# Notebook: editing a 70-residue minibinder against a DUF4123 domain-containing protein

The target is a DUF4123 domain-containing protein from Aquabacterium sp.

Target sequence: MDRYLEALERVRRTNPFAHLFALVDGLQHEAAFGQVLTAEQGVALFLGTPDEPLAHAGPWLIDVQAQHDLCSALADAELVAPVCSWLITAVPFPGLVQLLQNKLDMRLPDGKVALIRYHDPRVLRRLALTLRPDQRETFFEHIDEWHFMVDGQAFHVGRGQ

Starting binder: MEEFSFRVKKVTKPNDRFKLVELEDEKTGDTVYVLIDDDGNIIWIRSENLKARYLAYLLERYIKPLLSDI

Structure prediction before any mutation:
Amino acid sequence: MDRYLEALERVRRTNPFAHLFALVDGLQHEAAFGQVLTAEQGVALFLGTPDEPLAHAGPWLIDVQAQHDLCSALADAELVAPVCSWLITAVPFPGLVQLLQNKLDMRLPDGKVALIRYHDPRVLRRLALTLRPDQRETFFEHIDEWHFMVDGQAFHVGRGQ
Amino acid sequence: MEEFSFRVKKVTKPNDRFKLVELEDEKTGDTVYVLIDDDGNIIWIRSENLKARYLAYLLERYIKPLLSDI
Repeated sequence: MDRYLEALERVRRTNPFAHLFALVDGLQHEAAFGQVLTAEQGVALFLGTPDEPLAHAGPWLIDVQAQHDLCSALADAELVAPVCSWLITAVPFPGLVQLLQNKLDMRLPDGKVALIRYHDPRVLRRLALTLRPDQRETFFEHIDEWHFMVDGQAFHVGRGQ
Repeated sequence: MEEFSFRVKKVTKPNDRFKLVELEDEKTGDTVYVLIDDDGNIIWIRSENLKARYLAYLLERYIKPLLSDI
């Protein structure tokens, strides 16, 4: 947790309304903790989308300030499993839910729509490496920093990065 | 108990870093497309049938072994 709180303080020097959020893979959380996340803990991003029947197993957004103990446990778990990533942004929690929901579906060149698994930090890393500059600008718009771990290594990306 | 079985219909490589895999749900005949990277991560899932997309998503452990053979 200390790493992400330090990053939040750094971002707040230029964006004072920024907050820290955890994006959690629901399947990985259940595997690591033996329990399904609940509506008291966060918002399942598949709610209100065509993938709503998967809500328990999909991405969850958690406000770190409201769920400090859960997020401290997630920070420990991510050292050994691809359970979560972390967002620093001034977008308020309800708006961030909608912004992230809008990123779930990607329109492919043939006009078909695919579900993007960006809540998996291994997938997020691949997206950060392979998106073209214009796609990257659009995908990370409004997000100051997006932190994740893959194989024990820490990374972050965001707008202008 | 629901039994789900997918088989690999076709594999293509849109570029050096990715494979596009066509899966068939053997029970329904529905097609599911997955894009995987060179480390085996499932980047995205597509199906014109939402139920088939849900099954492929939940059954990731059944899809990954099929993908490791390609």

Every structure here is modelled, and every change in binding is a prediction, not a measurement.

## Round 1: Ala52→Val

The starting design is the first incumbent. Its Ala52 sits on the binder's helix and has no steady contact with the target. The edit puts a larger, branched side chain there.

Given Ala52→Val, the variant is expected to fall far short of the incumbent in binding the target, so Ala52 stays. Val52 does reach the target's Leu115, and binder Ile45 now packs there too. But Ile45 lets go of the target's Arg117, Arg53 loses Leu115, and Tyr57 loses the target's Ala57. The added bulk probably disturbs neighbours that were already well placed.

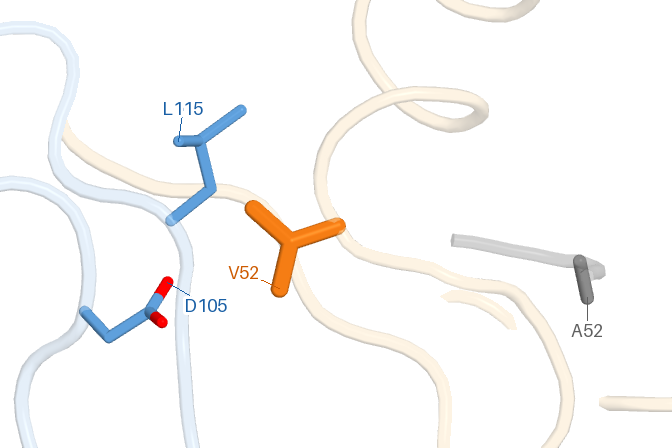
Ala52→Val, with the old binder laid onto the new pose: old side chain gray, new one orange, and target residues Asp105 and Leu115 blue. These views use one predicted model apiece and draw its polar contacts as dashes; only those that persist from model to model count as bonds in the text.

## Round 2: Trp44→Asp and Leu50→Met

Trp44 lies on a binder strand and packs on the target's Leu108, Ala114 and Ile116. Leu50, at the start of the helix, packs on the target's Pro50. Both change together.

Against the incumbent, the pair is predicted to leave the binder a far poorer one, and neither edit is kept. The model cannot settle on a reliable placement for either new side chain. A likely reason is that Asp44 swaps a large aromatic for a small charge facing a greasy patch, though the share owed to Met50 is unknown.

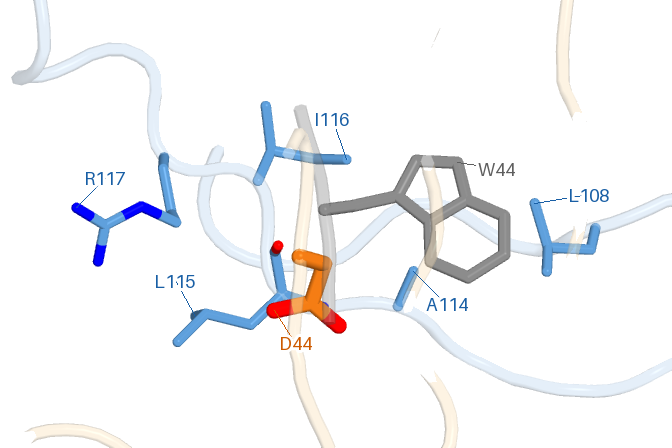
Trp44→Asp beside target residues Leu108, Ala114, Leu115, Ile116 and Arg117.

## Round 3: Ile45→Glu and Lys51→Glu

Ile45, next along the same strand, pairs backbone to backbone with the target's Leu115 and rests its side chain on the target's Arg117. Lys51, on the helix, has no steady contact. Both become Glu.

Regarding the target, the Ile45→Glu, Lys51→Glu variant is predicted to be a much worse binder than the incumbent, which stands unchanged. Neither Glu is placed with confidence. Glu45 could in principle attract Arg117, but the loss of a greasy side chain here may cost more. The two edits cannot be separated.

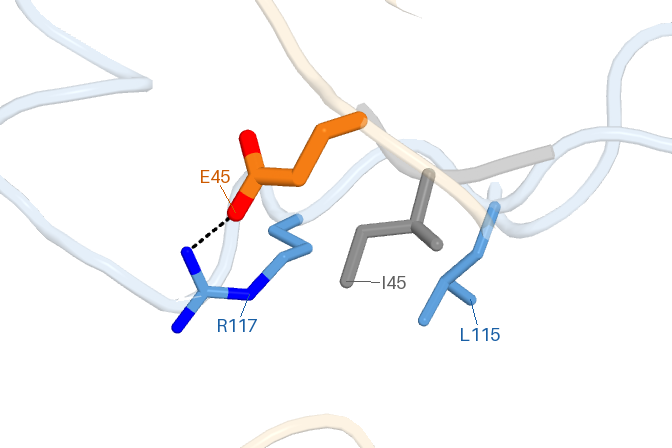
Ile45→Glu beside target residues Leu115 and Arg117.

## Round 4: Asn15→Ser

Asn15 is in a binder loop, away from any steady target contact. The edit trades one small polar residue for a smaller one.

Given Asn15→Ser, the variant is expected to surpass the incumbent in binding the target. Ser15 is carried forward. It touches nothing on the target either, so the contacts do not explain the gain.

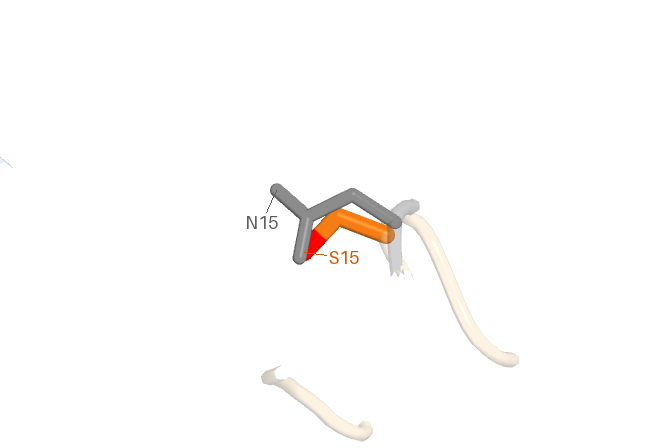
Asn15→Ser, with no target residue close enough to be drawn.

## Round 5: Asp37→Ala and Tyr57→Phe

Asp37, on a binder strand, packs on the target's Arg126 and forms a salt bridge with it. Tyr57, on the helix, packs on the target's Leu54 and Ala57; in the starting pose its side chain also hydrogen-bonds to the backbone of Ala57 and to His119.

Against the incumbent, this pair is predicted to leave the binder a far poorer one, and both old residues stay. Ala37 still rests on Arg126 but has no charge to offer it. Phe57 packs widely, on Phe46, Leu54, Ala57, Leu115, Arg117 and His119, yet lacks the hydroxyl needed for Tyr57's hydrogen bonds. Either loss could matter, and this round does not tell them apart.

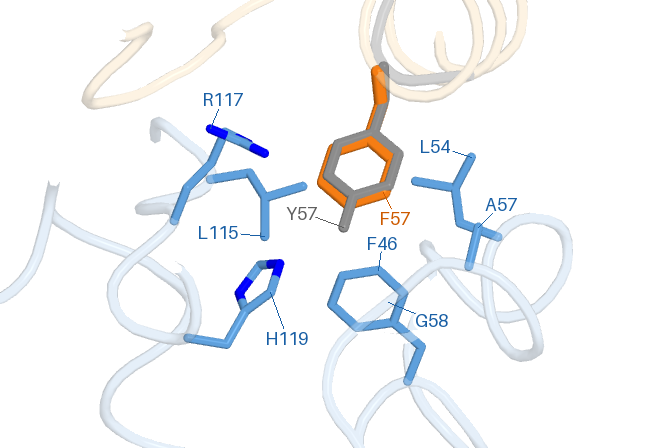
Tyr57→Phe beside target residues Phe46, Leu54, Ala57, Gly58, Leu115, Arg117 and His119.

## Round 6: Tyr54→Leu

Tyr54 is on the binder's helix, where it packs on the target's Leu54. The edit replaces an aromatic with a smaller, purely greasy side chain.

Regarding the target, the Tyr54→Leu variant is predicted to be a worse binder than the incumbent, so Tyr54 remains. Leu54 of the binder keeps the contact with the target's Leu54. Elsewhere, binder Glu48 loses its salt bridge with the target's Lys112, which may contribute, but the local contacts offer no clear reason.

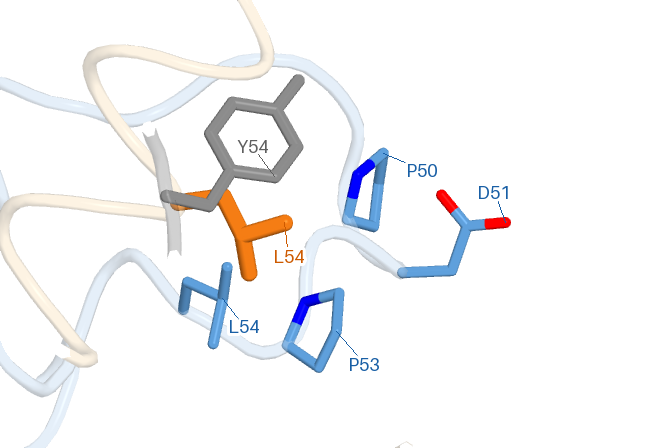
Tyr54→Leu beside target residues Pro50, Asp51, Pro53 and Leu54.

## Round 7: Phe18→Tyr and Glu48→Tyr

Phe18, on a binder strand, packs on the target's Arg126 and Thr130. Glu48, in a loop, forms a salt bridge with the target's Lys112. Both become Tyr.

Given Phe18→Tyr and Glu48→Tyr, the variant is expected to fall far short of the incumbent in binding the target; neither is adopted. Tyr18 keeps Arg126 but loses Thr130. Tyr48 lies against Lys112 without the negative charge that paired with it, a plausible cost. Ala52 gains a contact with Leu115 that does not make up the difference. Blame cannot be divided between the two.

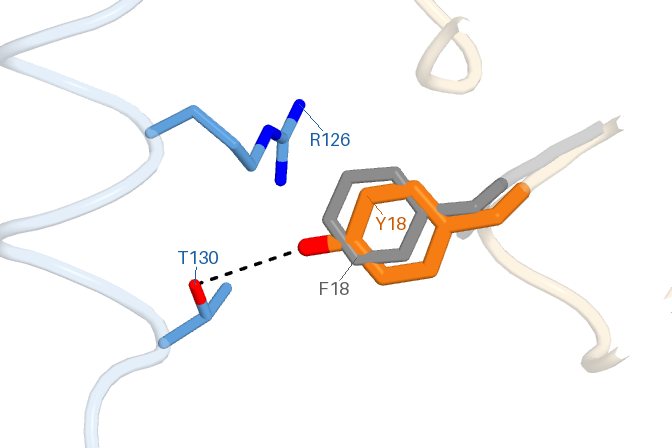
Phe18→Tyr beside target residues Arg126 and Thr130.

## Round 8: Asn49→Ser and Tyr54→Ala

Asn49, in the loop before the helix, has no steady target contact. Tyr54 still packs on the target's Leu54. This time it is cut back to Ala, while Asn49 becomes Ser.

Against the incumbent, the pair is predicted to leave the binder a better one, and both edits are carried forward. Ser49 makes no steady contact. Ala54 still touches Leu54, and nearby Tyr57 now also packs on the target's Gly58. A smaller residue at 54 may give Tyr57 room, but Ser49 could share in the gain.

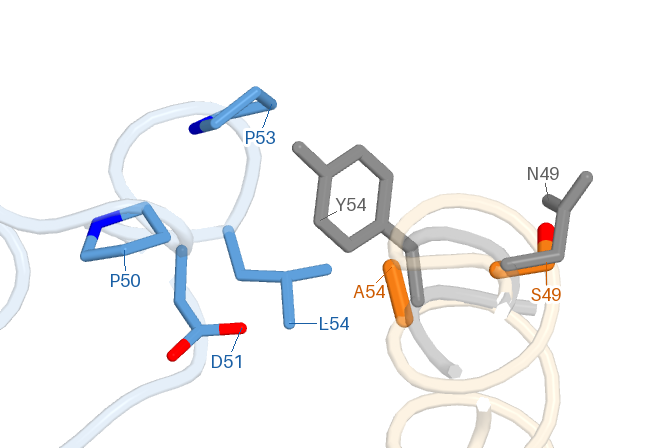
Tyr54→Ala and Asn49→Ser beside target residues Pro50, Asp51, Pro53 and Leu54.

## Round 9: Asp69→Ser

Asp69 is near the binder's far end, with no steady target contact. The edit removes its negative charge.

Regarding the target, the Asp69→Ser variant is predicted to be about as good a binder as the incumbent, and Asp69 is retained. Ser69 has no steady contact either, which fits a position lying outside the interface.

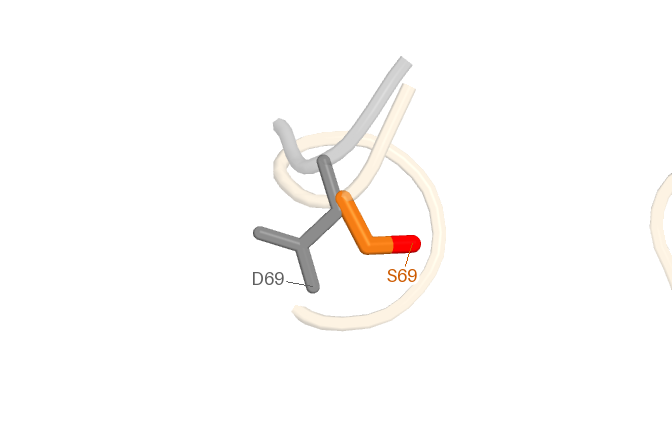
Asp69→Ser, with no target residue close enough to be drawn.

## Round 10: Asp37→Gln

Asp37 comes up again, now alone. It still packs on the target's Arg126 and pairs with its charge. Gln is longer and polar, but neutral.

Given Asp37→Gln, the variant is expected to fall far short of the incumbent in binding the target. Asp37 stays. The model gives Gln37 no dependable position. The likeliest reason is the missing negative charge opposite Arg126, a loss that Ala37 shared.

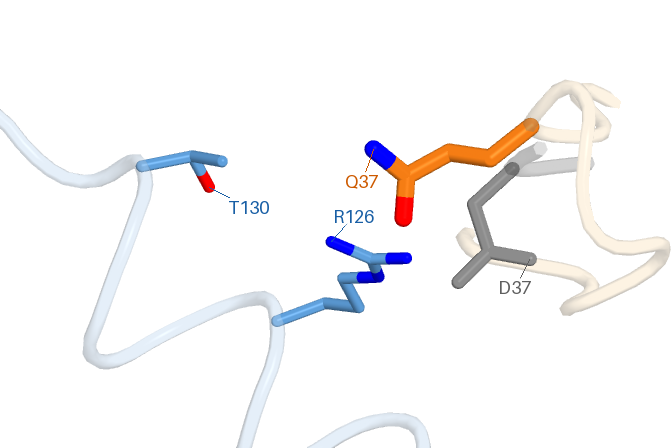
Asp37→Gln beside target residues Arg126 and Thr130.

## Round 11: Ala54→Gly

Ala54, now part of the incumbent, packs lightly on the target's Leu54 from the helix. Gly removes even its methyl group.

Against the incumbent, Ala54→Gly is predicted to leave the binder essentially unchanged, and Ala54 is kept. Gly54 only grazes Leu54, while binder Asp38 picks up a salt bridge with the target's Arg126. Ala's small contact is probably worth little by itself.

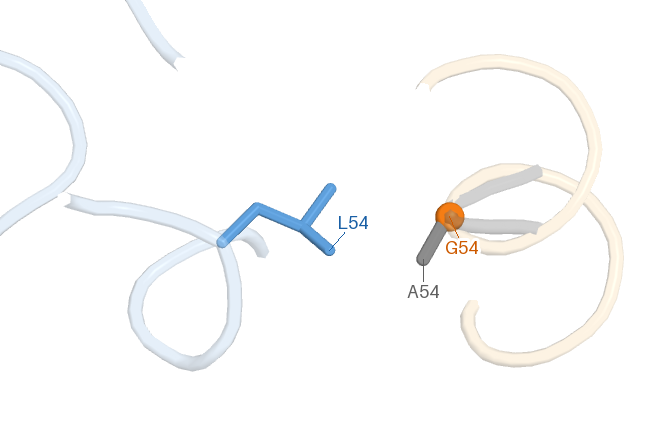
Ala54→Gly beside target residue Leu54.

## Round 12: Arg46→Tyr and Ala52→Val

Arg46, on a binder strand, packs on the target's Leu108, Lys112 and Ala114 and forms a salt bridge with Asp110. Ala52 still has no steady contact. Arg46 becomes Tyr while Val52 is tried again.

Regarding the target, the Arg46→Tyr, Ala52→Val variant is predicted to be a much worse binder than the incumbent, which is left as it was. Tyr46 packs on Lys112, Val113 and Ala114 but cannot replace the salt bridge. Val52 again reaches Leu115, and Tyr57 loses both Ala57 and Leu115. Crowding by Val52 fits its earlier solo result; the effect of Tyr46 stays open.

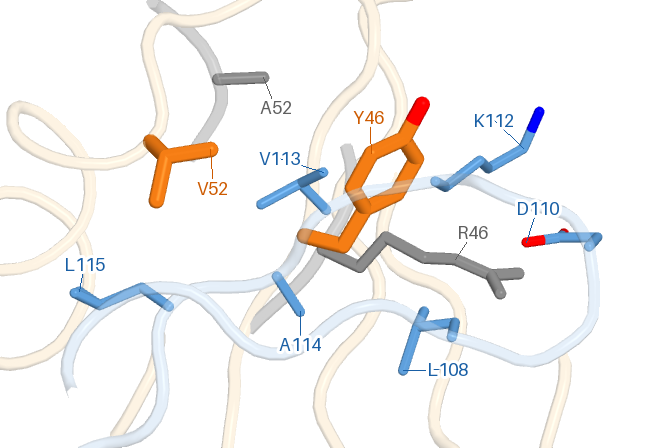
Arg46→Tyr and Ala52→Val beside target residues Leu108, Asp110, Lys112, Val113, Ala114 and Leu115.

## Round 13: Ile45→Ala

Ile45 returns as a single edit. Its backbone pairs with the target's Leu115 and its side chain covers the target's Arg117. Ala shortens only the side chain.

Given Ile45→Ala, the variant is expected to fall far short of the incumbent in binding the target, so Ile45 remains. Ala45 keeps the backbone pairing but no longer packs on Arg117. This suggests that the bulk of the greasy side chain matters in its own right.

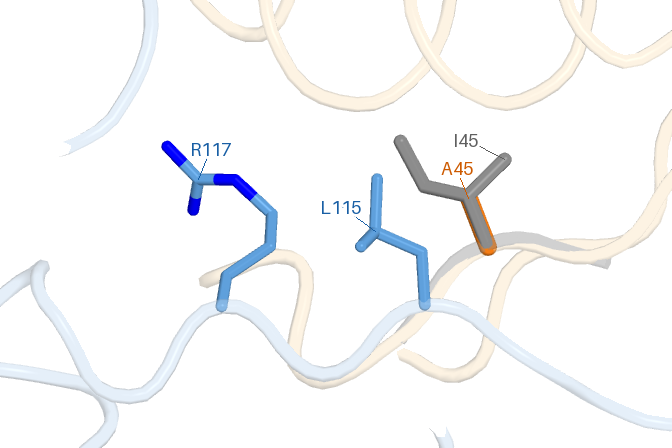
Ile45→Ala beside target residues Leu115 and Arg117.

## Round 14: Ile42→Asp and Arg53→Tyr

Ile42, in a binder loop, packs on the target's Arg117 and hydrogen-bonds to it through its own backbone. Arg53, on the helix, forms salt bridges with the target's Asp51 and Asp105 and packs on Leu115. The two change together.

Against the incumbent, the pair is predicted to leave the binder a far poorer one, and neither is taken up. Neither new side chain has a trustworthy placement. Tyr53 carries no positive charge for the two acids, which may be part of the loss, but Asp42 is not tested apart from it.

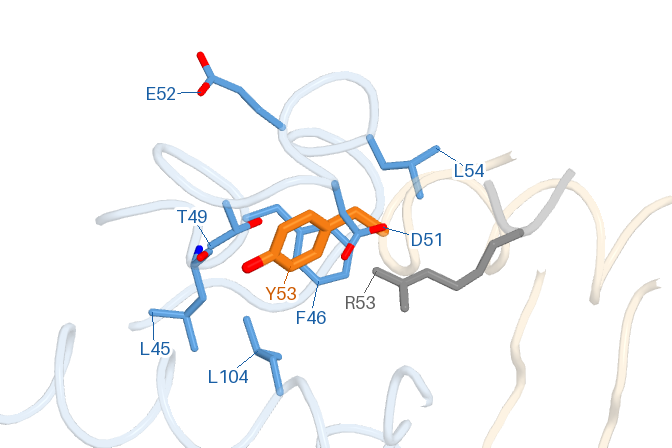
Arg53→Tyr, with the variant laid onto the earlier design's pose, beside target residues Leu45, Phe46, Thr49, Asp51, Glu52, Leu54 and Leu104.

## Round 15: Leu50→Tyr and Arg53→Lys

Leu50 packs on the target's Pro50 at the start of the helix. Arg53 holds Asp51 and Asp105 and leans on Leu115. Here Leu50 becomes Tyr, and Arg53 becomes Lys, which keeps the positive charge.

Regarding the target, the Leu50→Tyr, Arg53→Lys variant is predicted to be a much worse binder than the incumbent, and both old residues stay. Tyr50 finds no steady contact. Lys53 packs on the target's Phe46 and Leu47 instead of pairing with the acids. Contacts also shift at Phe18, Ile45 and Ala54, so the larger Tyr50 may be moving the helix, though the cause cannot be pinned to one edit.

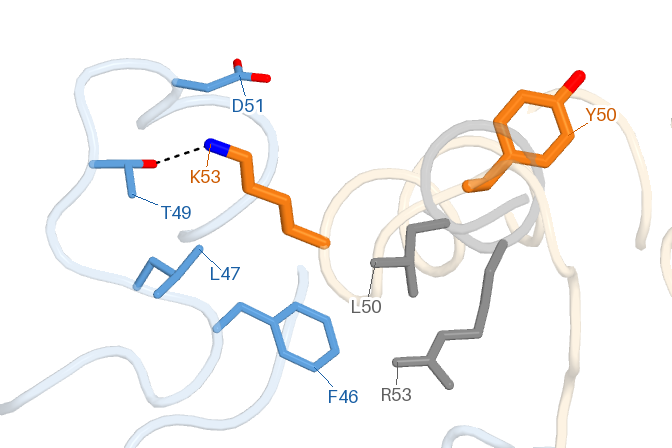
Arg53→Lys and Leu50→Tyr, with the old binder laid onto the new pose, beside target residues Phe46, Leu47, Thr49 and Asp51.

## Round 16: Asn41→Lys

Asn41 is in a binder loop and packs on the target's Arg122. The edit makes it longer and positively charged.

Given Asn41→Lys, the variant is expected to fall far short of the incumbent in binding the target. Asn41 is retained. Lys41 still packs on Arg122, but now brings one positive charge up against another, and repulsion is the probable cause. A new salt bridge from Asp38 to Arg126 does not offset it.

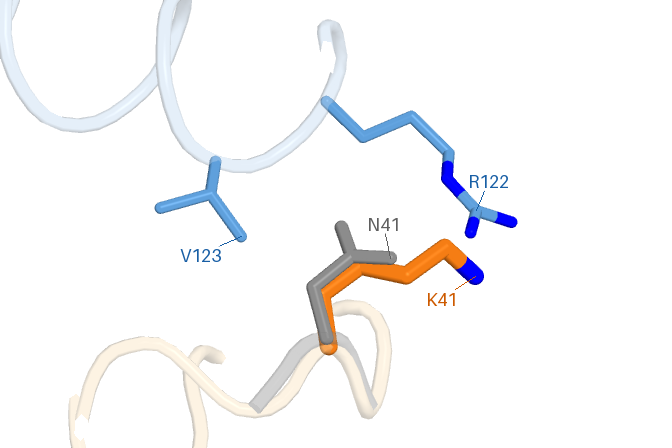
Asn41→Lys beside target residues Arg122 and Val123.

## Round 17: Leu50→Gly

Leu50 is now edited alone. It packs on the target's Pro50, and Gly leaves no side chain to do so.

Against the incumbent, Leu50→Gly is predicted to leave the binder a poorer one, so Leu50 stays. Gly50 has no steady contact. Ala56, Leu59 and Glu60 gain contacts, but Ile45 loses Arg117, Arg53 loses Asp51 and Ala54 loses Leu54. The missing greasy anchor on Pro50 likely accounts for some of this.

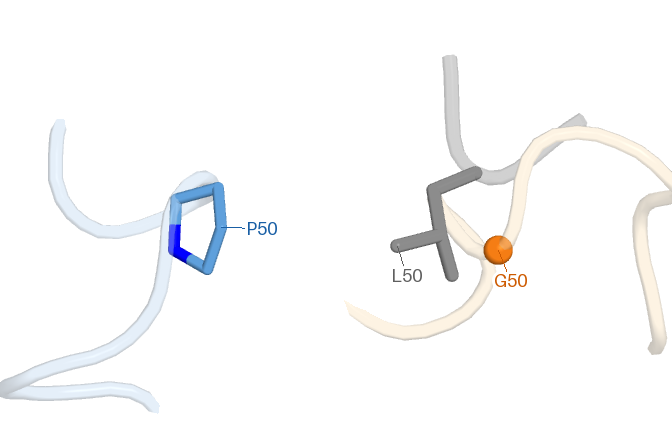
Leu50→Gly beside target residue Pro50.

## Round 18: Glu60→Gln and Arg61→Glu

Glu60, on the helix, forms a salt bridge with the target's Arg117 but also sits near the target's Asp120, a like charge. Arg61 has no steady contact. Glu60 turns neutral and Arg61 turns negative.

Regarding the target, the Glu60→Gln, Arg61→Glu variant is predicted to be a better binder than the incumbent, and both edits are carried forward. Gln60 hydrogen-bonds to Arg117 and packs on the target's Leu27, while Glu61 only skims Gln28. Relief from Asp120's repulsion may help, but Glu61's part is not isolated.

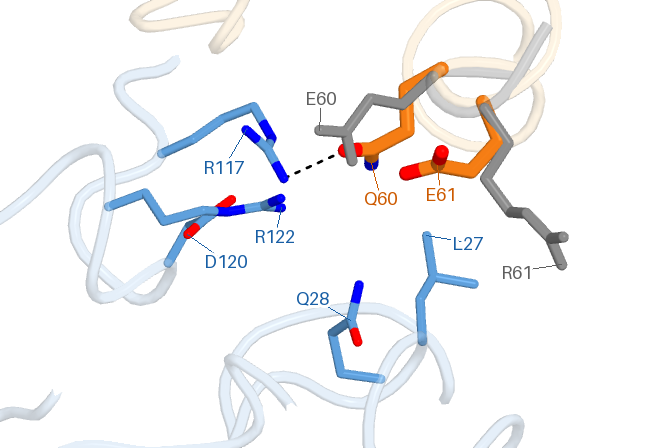
Glu60→Gln and Arg61→Glu beside target residues Leu27, Gln28, Arg117, Asp120 and Arg122.

## Round 19: Lys9→Leu and Arg17→Ile

Lys9, on a binder strand, has no steady target contact. Arg17, in a loop, sits close to the target's Arg126, another positive charge. Both become greasy.

Given Lys9→Leu and Arg17→Ile, the variant is expected to roughly equal the incumbent in binding the target, and neither edit is adopted. Leu9 still touches nothing, while Ile17 packs on Arg126. Removing the like charge might have been expected to help, but no net gain is predicted for the pair.

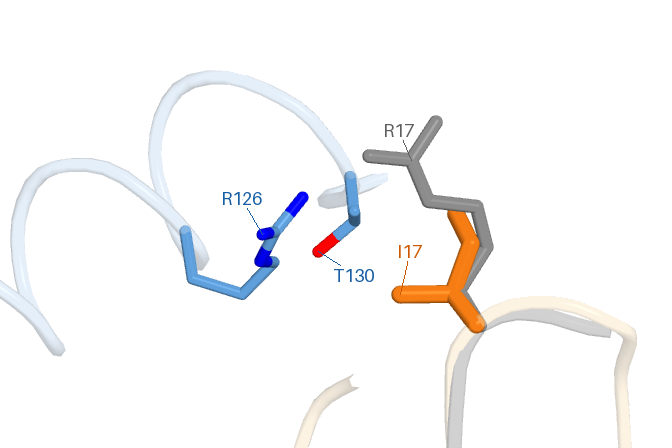
Arg17→Ile beside target residues Arg126 and Thr130.

## The final design

The best design is the incumbent from round 18. It carries Asn15→Ser, Asn49→Ser, Tyr54→Ala, Glu60→Gln and Arg61→Glu, and is predicted to bind far better than the starting design.

Final binder: MEEFSFRVKKVTKPSDRFKLVELEDEKTGDTVYVLIDDDGNIIWIRSESLKARALAYLLQEYIKPLLSDI

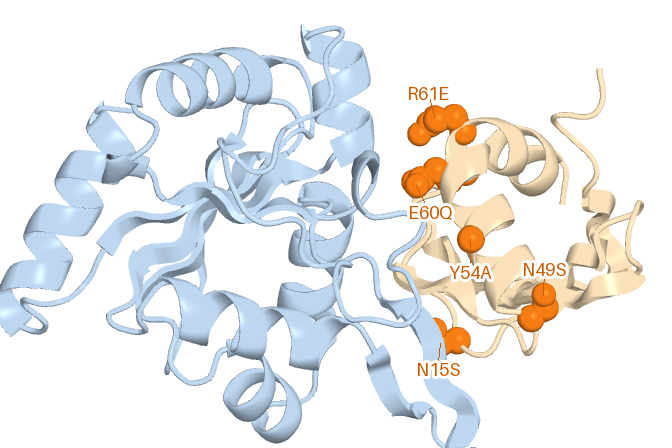
The whole final complex, with the target pale blue, the binder pale orange, and the side chains that differ from the start shown as orange spheres.

## What this target wants from a binder

The predictions favor a greasy strand, a negative charge facing the target's arginines, and a helix that fits closely without crowding.

On the strand, Ile45 needs its bulk: Ala alone is predicted to be far worse. Trp44 fills a greasy patch around Leu108, Ala114 and Ile116, and a charge there looks unwise, though Asp44 was tried only alongside another edit. Asp37 should keep its negative charge opposite Arg126, since neutral Gln alone is a large predicted loss. At 41, a positive charge near Arg122 is best avoided.

On the helix, position 50 favors Leu over Gly, position 52 should stay as small as Ala, and position 54 accepts Ala or Gly but not Leu. Tyr57 makes the broadest set of contacts and is worth keeping, as is Arg53 near Asp51, but both were changed only in company, so their own weight is uncertain. The same doubt covers Phe18, Ile42, Arg46 and Glu48. At 60, a neutral polar Gln near Arg117 and Asp120 looks favorable, with Glu61 possibly sharing the credit.

Positions without target contacts are harder to read: Ser15 is predicted to help for no visible reason, while Ser69 changes little.